Changing a nanobody against a MutT/NUDIX-like protein

One arginine stands out on this MutT/NUDIX-like protein from Actinomycetes: it pairs with an aspartate of the starting nanobody while aromatic rings from the same loop lean against it. The structures and binding effects described here are plausible, but they are predictions, never measurements.

Target: MARTEYYDDPDAPVPNSVVVAATAAVLDEQGRLLLQQRADNGLWAMPGGVMEMTESLPHAAAREAFEETGYEVEVTGLVGTYTDARHVIAYSNGQVRRQFNVCFRARVVGGGLAVSEESRQVGWFTPEEAAGLEMHHTQRLRVEHAFGQGAPYTG

Starting nanobody: QVQLVESGGGSVQAGGSLRLSCAASGVTRHINAMGWFRQAPGKQREFVAAINRLDGRTYYADSVKGRFTITRDNAKNTMYLQMDSLKPEDTAVYYCNADALYDGDFAEDYWGQGTQVTVSS

The two are predicted to dock like this:
């Protein structure tokens, strides 16, 4: 066993690591959301990943969208921030990681679909279609916020 | 999706040194951290050392602090473990490990096949 997830658990170990990441909520003109199905676990997610040391968070979101789906995107706004202290992930290598994710709203400005070996499928989903997909609970929350119309989520 | 290949194991006398290498291939762009574990005959697998890709932070088991040094060559996607002042109790199969972050929140880990280190008195 390489990792243990804790959510709202008083027995969770004390965090010692934060990794900053970005997510791209890419919406088309019909309000459908770009999602990929991870090859390794079959769960669906928005494109995203870790911010590299030499880039900004919006650039990380756009880069991950391109690398994972082939679409070139422009960040147009903020969906929300996700730093929920109740979510702790402990790894067998001694890291105890806290959540730090920022989700941006984005639109396609170029490129085209290129399903990488990291994904089983990539597609565009309506809110109702996305509700039927299997997702990690953190992805589910952000997808719900991505379809929303209100102010950015402050988590 | 990620393949890890260890090398550099072998036999040395107590007090000697070895350098282990672990090369990562495949879909490596999401690797966040790499590390070493070891398993001696009749014992449970135990953590040895780890290094984070982004900030270079290192972690060591108490039993190896001051004797082992973990480093990473980001350009080659290769991690190294310099093992100095080796003791017979360091005898084990050493496994390379990598964790990959997809979506920034959760990771999957990958393991190599292991390389034998034998330290004789």
């Amino acid at each position: 066993m390489a990792r243990t997830e804790y959510y709202d658990d008083p027995d969770a170990p004390v965090p010692n690591s934060v990794v900053v990441a970005a997510t791209a909520a890419v919406l088309d003109e019909q309000g459908r959301l770009l999602l990929q199905q991870r090859a390794d676990n079959g769960l669906w997610a928005m494109p995203g990943g870790v911010m590299e040391m030499t880039e900004s968070l919006p650039h990380a979101a756009a880069r991950e969208a391109f690398e994972e789906t082939g679409y070139e995107v422009e960040v147009t706004g903020l969906v929300g921030t996700y730093t929920d202290a109740r979510h702790v992930i402990a790894y067998s290598n001694g890291q105890v990681r806290r959540q730090f994710n920022v989700c941006f709203r984005a639109r396609v400005v170029g490129g085209g679909l290129a399903v990488s070996e990291e994904s089983r499928q990539v597609g565009w989903f309506t809110p109702e279609e996305a509700a039927g997909l299997e997702m990690h609970h953190t992805q589910r929350l952000r997808v719900e916020h991505a379809f929303g119309q209100g102010a950015p989520y402050t988590g | 999706q990620v393949q890890l290949v260890e090398s550099g194991g072998g036999s040395v006398q107590a007090g000697g040194s070895l350098r282990l290498s672990c090369a990562a291939s495949g879909v490596t762009r999401h690797i966040n951290a790499m590390g070493w574990f070891r398993q001696a005959p009749g014992k449970q697998r135990e953590f040895v050392a780890a290094i984070n890709r982004l900030d270079g932070r290192t972690y060591y088991a108490d039993s190896v602090k001051g004797r082992f040094t973990i480093t990473r060559d980001n350009a080659k996607n290769t991690m190294y473990l310099q093992m100095d002042s080796l003791k017979p109790e360091d005898t084990a199969v050493y496994y390379c490990n990598a964790d990959a972050l997809y979506d920034g929140d959760f990771a999957e880990d990958y393991w190599g096949q292991g390389t034998q280190v034998t330290v004789s008195s």

Numbering runs sequentially along each chain, not by an antibody scheme. That arginine is target Arg38, and the site also offers an acidic cluster of Glu64, Glu67, Glu68 and Glu118. Each design changes the binder's parent sequence, meaning the best so far.

The design with D103S, G104L and Y110E shows a large predicted loss in binding. In the parent's CDR3, Asp103 pairs with target Arg38, Gly104 grazes target Ala21 and Gly49, and Tyr110 has no lasting contact. The new design cannot be placed reliably, so contacts cannot identify the cause.

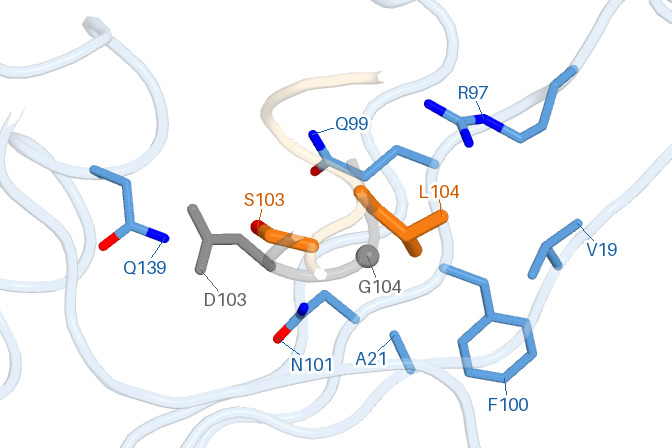
G104L and D103S near target Val19, Ala21 and Gln99, with old side chains gray, new ones orange and target residues blue. Throughout, dashed lines are the polar contacts of just the one model drawn; the text follows the consensus of the predictions, so the two can differ.

Against the parent sequence, A107L with D109E roughly ties on predicted affinity. Binder Leu107 keeps alanine's contact with target Tyr91 and adds Arg97, while binder Glu109 hydrogen-bonds to target Ser92, where aspartate only brushed Ala2. The extra contacts bring no clear benefit, and neither change is kept.

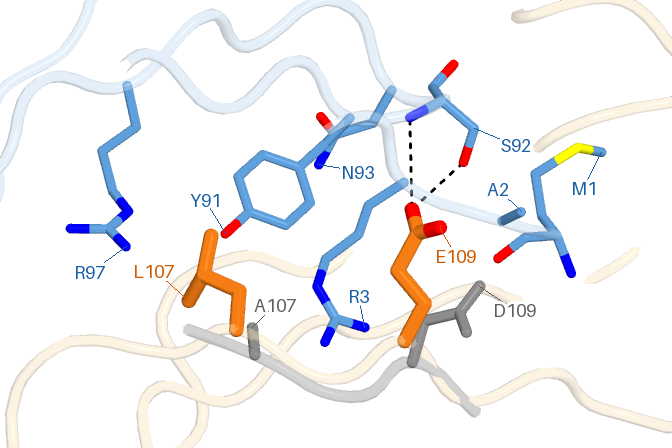
A107L and D109E beside target Tyr91, Ser92 and Arg97.

With H30R, N52Q and Y59F, the binder's modelled hold is stronger. In CDR1, His30 hydrogen-bonds to target Glu118, whereas Arg30 forms salt bridges with Glu64, Glu68 and Glu118 and bonds to the Gly48 backbone. In CDR2, Gln52 preserves a hydrogen bond to target Gln95, and Phe59 loses tyrosine's contact there. A long cation among acids is a plausible explanation, though it is not tested alone. All three changes carry forward.

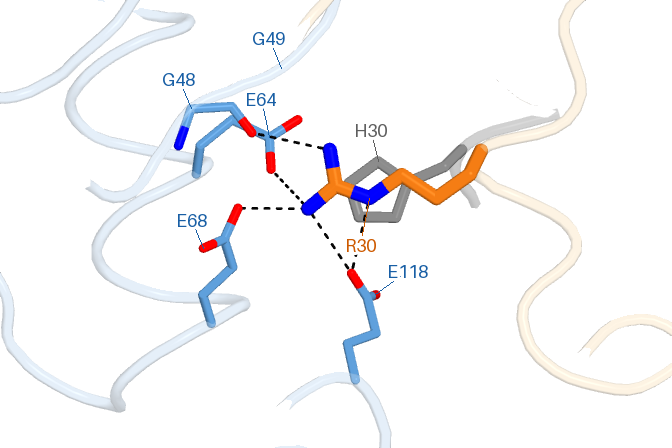
H30R among target Gly48, Glu64, Glu68 and Glu118.

The computed verdict on R30Y, Y102F and D103L is weaker binding. Binder Tyr30 trades arginine's salt bridges for hydrogen bonds to target Glu68 and Glu118. Binder Phe102 keeps its neighbours, and Leu103 swaps a hydrogen bond to target Gln139 for packing around Gln36 and Arg38. Lost charge may outweigh added packing. The parent stays.

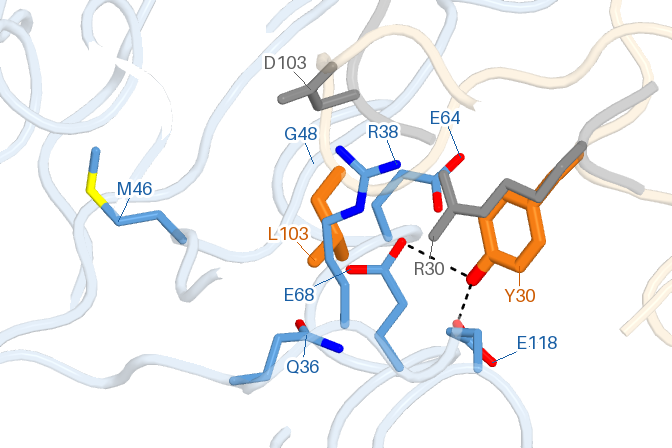
R30Y and D103L with target Arg38, Glu68 and Glu118.

N32F with Y102F appears to boost predicted binding greatly. Binder Asn32 hardly reaches the target, but Phe32 lies against its Val19, Val50 and Arg97. Binder Phe102 stays on target Arg38, exchanging Asp40 and Glu118 for Gln36 and Ala45. Covering the valines with a nonpolar ring probably helps, although the gain belongs to the pair. Both are kept.

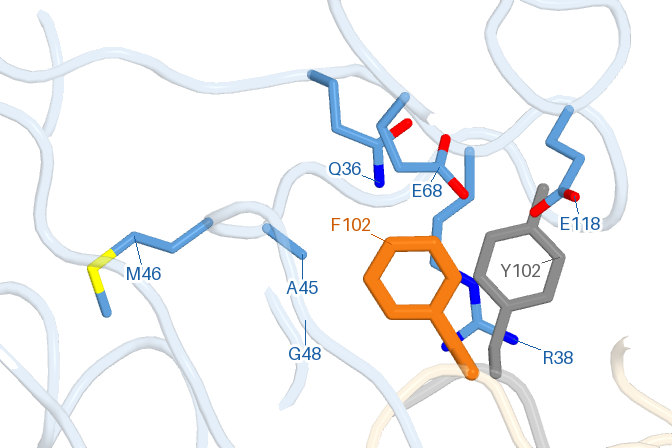
Y102F beside target Gln36, Arg38 and Ala45.

For A107V, the expected consequence for complex formation is a gain. Binder Ala107 contacts target Tyr91, while Val107 rests on target Asp40, and the backbone of binder Phe106 gains a hydrogen bond to target Arg38. The larger side chain may reseat this stretch of CDR3. Val107 joins the parent sequence.

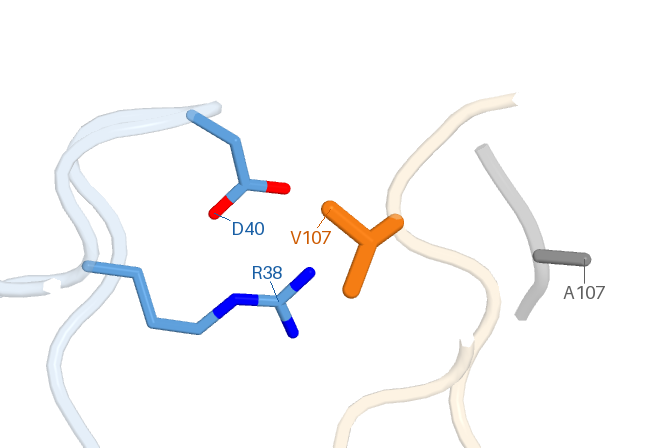
A107V near target Arg38 and Asp40, with the old binder laid onto the new pose.

Predicted binding for V107L comes out about level with the parent. Leucine meets target Asp40 just as valine does, so its extra carbon seems to add little. The binder keeps valine.

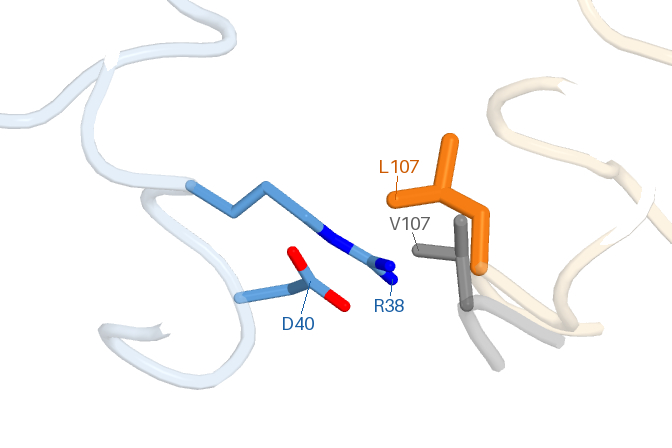
V107L beside target Arg38 and Asp40.

Against the parent sequence, R30V with G104Y loses on predicted affinity. Binder Val30 touches target Val50 and Glu52 instead of bridging the acidic cluster. Binder Tyr104 replaces glycine's backbone bond to target Gln99 with packing against Val19, His87, Ile89 and Gln99. That apparently cannot repay the lost charge pairing, and both changes are dropped.

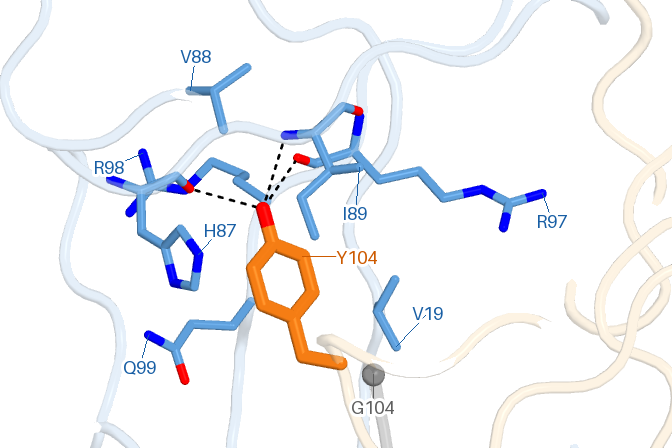
G104Y among target Val19, His87, Ile89 and Gln99.

With R29I, A50M and R57S, the modelled hold is far weaker. In the parent, Arg29 bridges the target's acidic cluster, Ala50 skims target Asn93 and Gln95, and Arg57 bonds to the backbone of target Asn16. Removing the arginines is a likely cause, but no dependable pose emerges to support that. The parent stands.

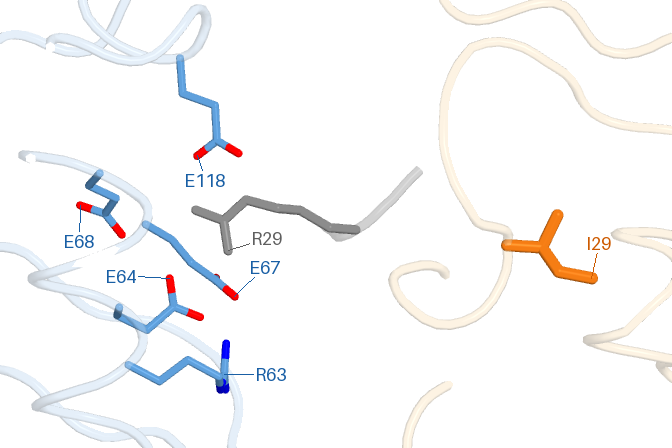
R29I near target Glu64, Glu67, Glu68 and Glu118, with the variant laid onto the earlier design's pose.

The computed verdict on F59M with L101D is much weaker binding. Binder Met59 gives up the ring's contacts with target Asn16 and Gln95. Binder Asp101 leaves leucine's partner, target Val19, for Val50 and a salt bridge with Arg97. The pose shifts, and binder Phe32 loses target Val50. A carboxylate may suit this greasy patch poorly, even when paired. Neither change is kept.

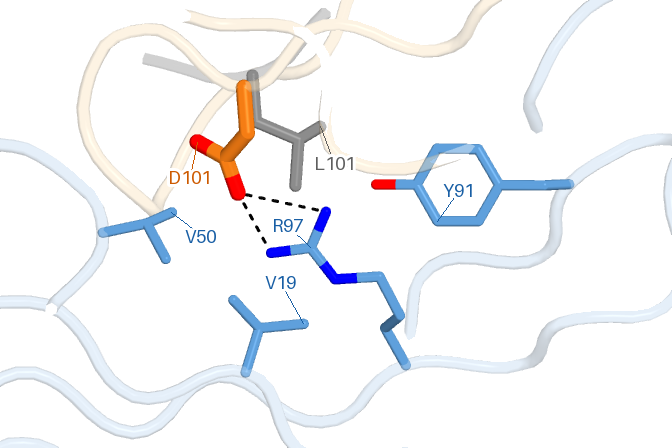
L101D with target Val19, Val50 and Arg97.

D99Y appears to compromise predicted binding severely. Binder Asp99 forms a salt bridge with target Arg97, while tyrosine instead contacts target Ala2, Tyr91, Ser92 and Asn93. The binder shifts, taking its Phe32 off target Val19 and Val50. Lost charge and added bulk could both contribute, and aspartate stays.

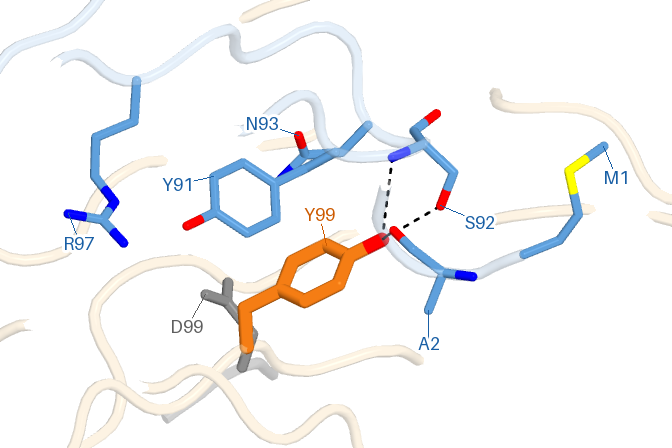
D99Y among target Ala2, Tyr91, Ser92, Asn93 and Arg97.

For D105L, the expected effect on complex formation is about nil. Binder Asp105 pairs with target Arg38, whereas leucine lies against target Gln99 and His136 and bonds through its backbone to Arg3 and Tyr91. The exchanges may cancel, and the parent is retained.

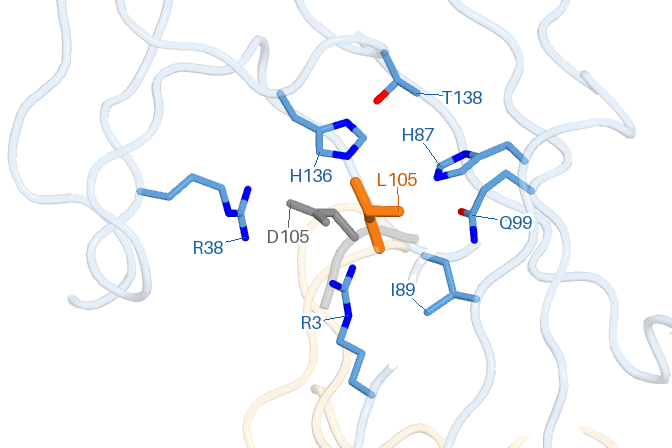
D105L with target Arg38, Gln99 and His136.

The R30S design shows a large loss in predicted binding. Serine only grazes target Glu118, forfeiting arginine's salt bridges and its bond to target Gly48. This single change isolates the value of binder Arg30, which stays, and suggests that the cluster rewards reach and positive charge together.

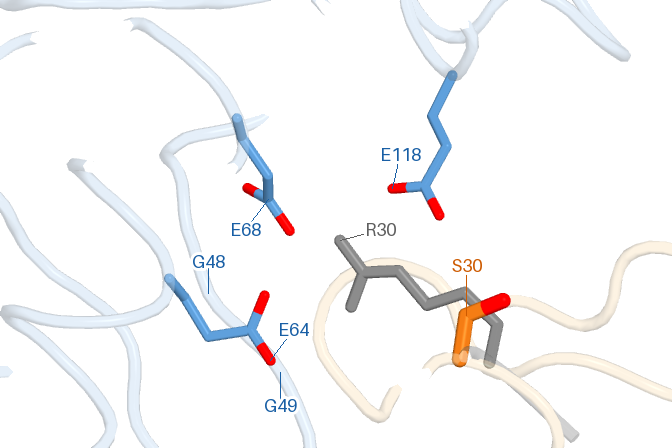
R30S near target Gly48, Glu64, Glu68 and Glu118.

Against the parent sequence, F106I loses heavily on predicted affinity. Binder Phe106 rests against target Arg3 and Tyr91, while isoleucine moves to Arg38 and His136. Binder Asp105 and Val107 lose their partners too, so the flat ring may position this part of CDR3. Phenylalanine remains.

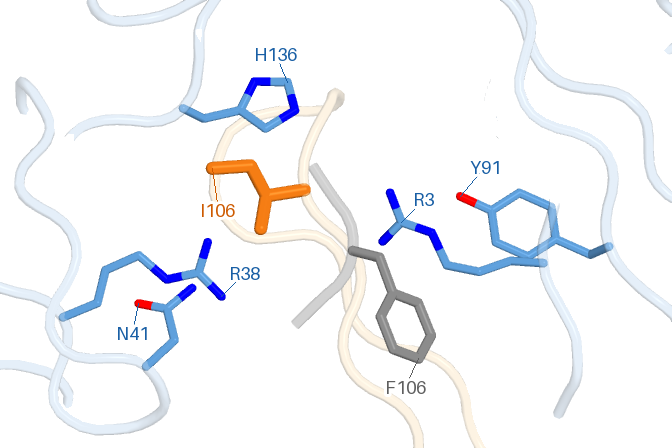
F106I with target Arg3, Arg38, Tyr91 and His136.

With D55V and F102W, the modelled hold is essentially unchanged. Binder Val55 touches target Met53, as aspartate does. Binder Trp102 stays on target Arg38, trading Ala45 for Gln36, Glu68 and Glu118. Either ring seems able to cover the arginine, and neither change is adopted.

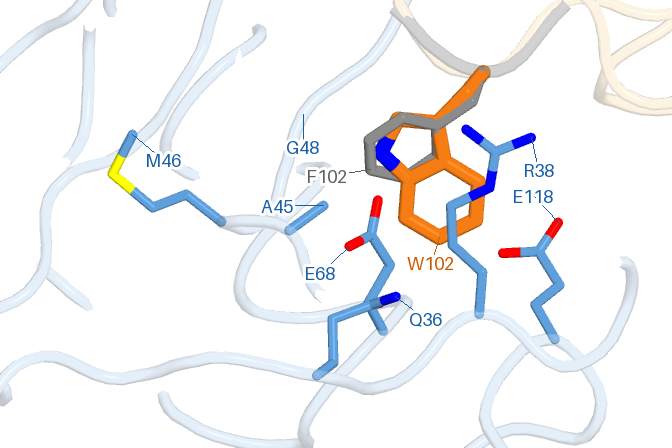
F102W beside target Gln36, Arg38, Glu68 and Glu118.

The best design overall carries H30R, N32F, N52Q, Y59F, Y102F and A107V. It has a confidently modelled interface and is predicted to bind far better than the start.

Final nanobody: QVQLVESGGGSVQAGGSLRLSCAASGVTRRIFAMGWFRQAPGKQREFVAAIQRLDGRTFYADSVKGRFTITRDNAKNTMYLQMDSLKPEDTAVYYCNADALFDGDFVEDYWGQGTQVTVSS

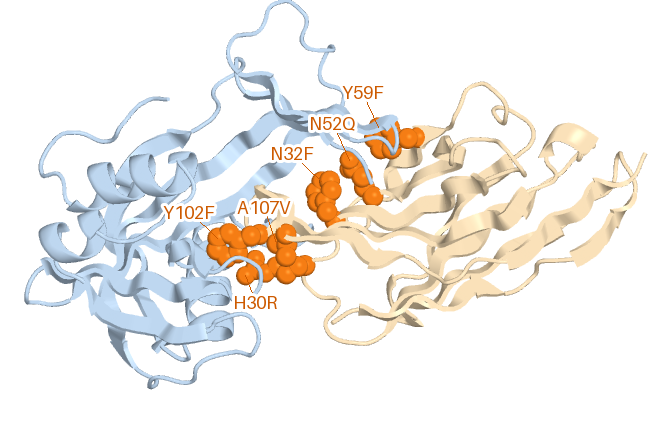
The final complex, with the target pale blue, the binder pale orange and side chains that differ from the start as orange spheres.

The predictions favor long, positive side chains facing the target's acidic cluster: binder Arg30 most clearly, and probably Arg29. They favor nonpolar cover for target Val19 and Val50, supplied by binder Phe32 and Leu101, although that evidence comes from combined changes. In CDR3, they favor a small acid at 99 opposite target Arg97, an aromatic ring at 106 against target Arg3 and Tyr91, and valine or leucine at 107 beside target Asp40.

Binder positions 55 and 105 look more tolerant, and 102 accepts different rings against target Arg38. The things to avoid are stripping positive charge from CDR1, putting bulk at 99, removing the ring at 106 and, probably, placing an acid at 101. In these predictions, new contacts do not make up for disturbing those anchors.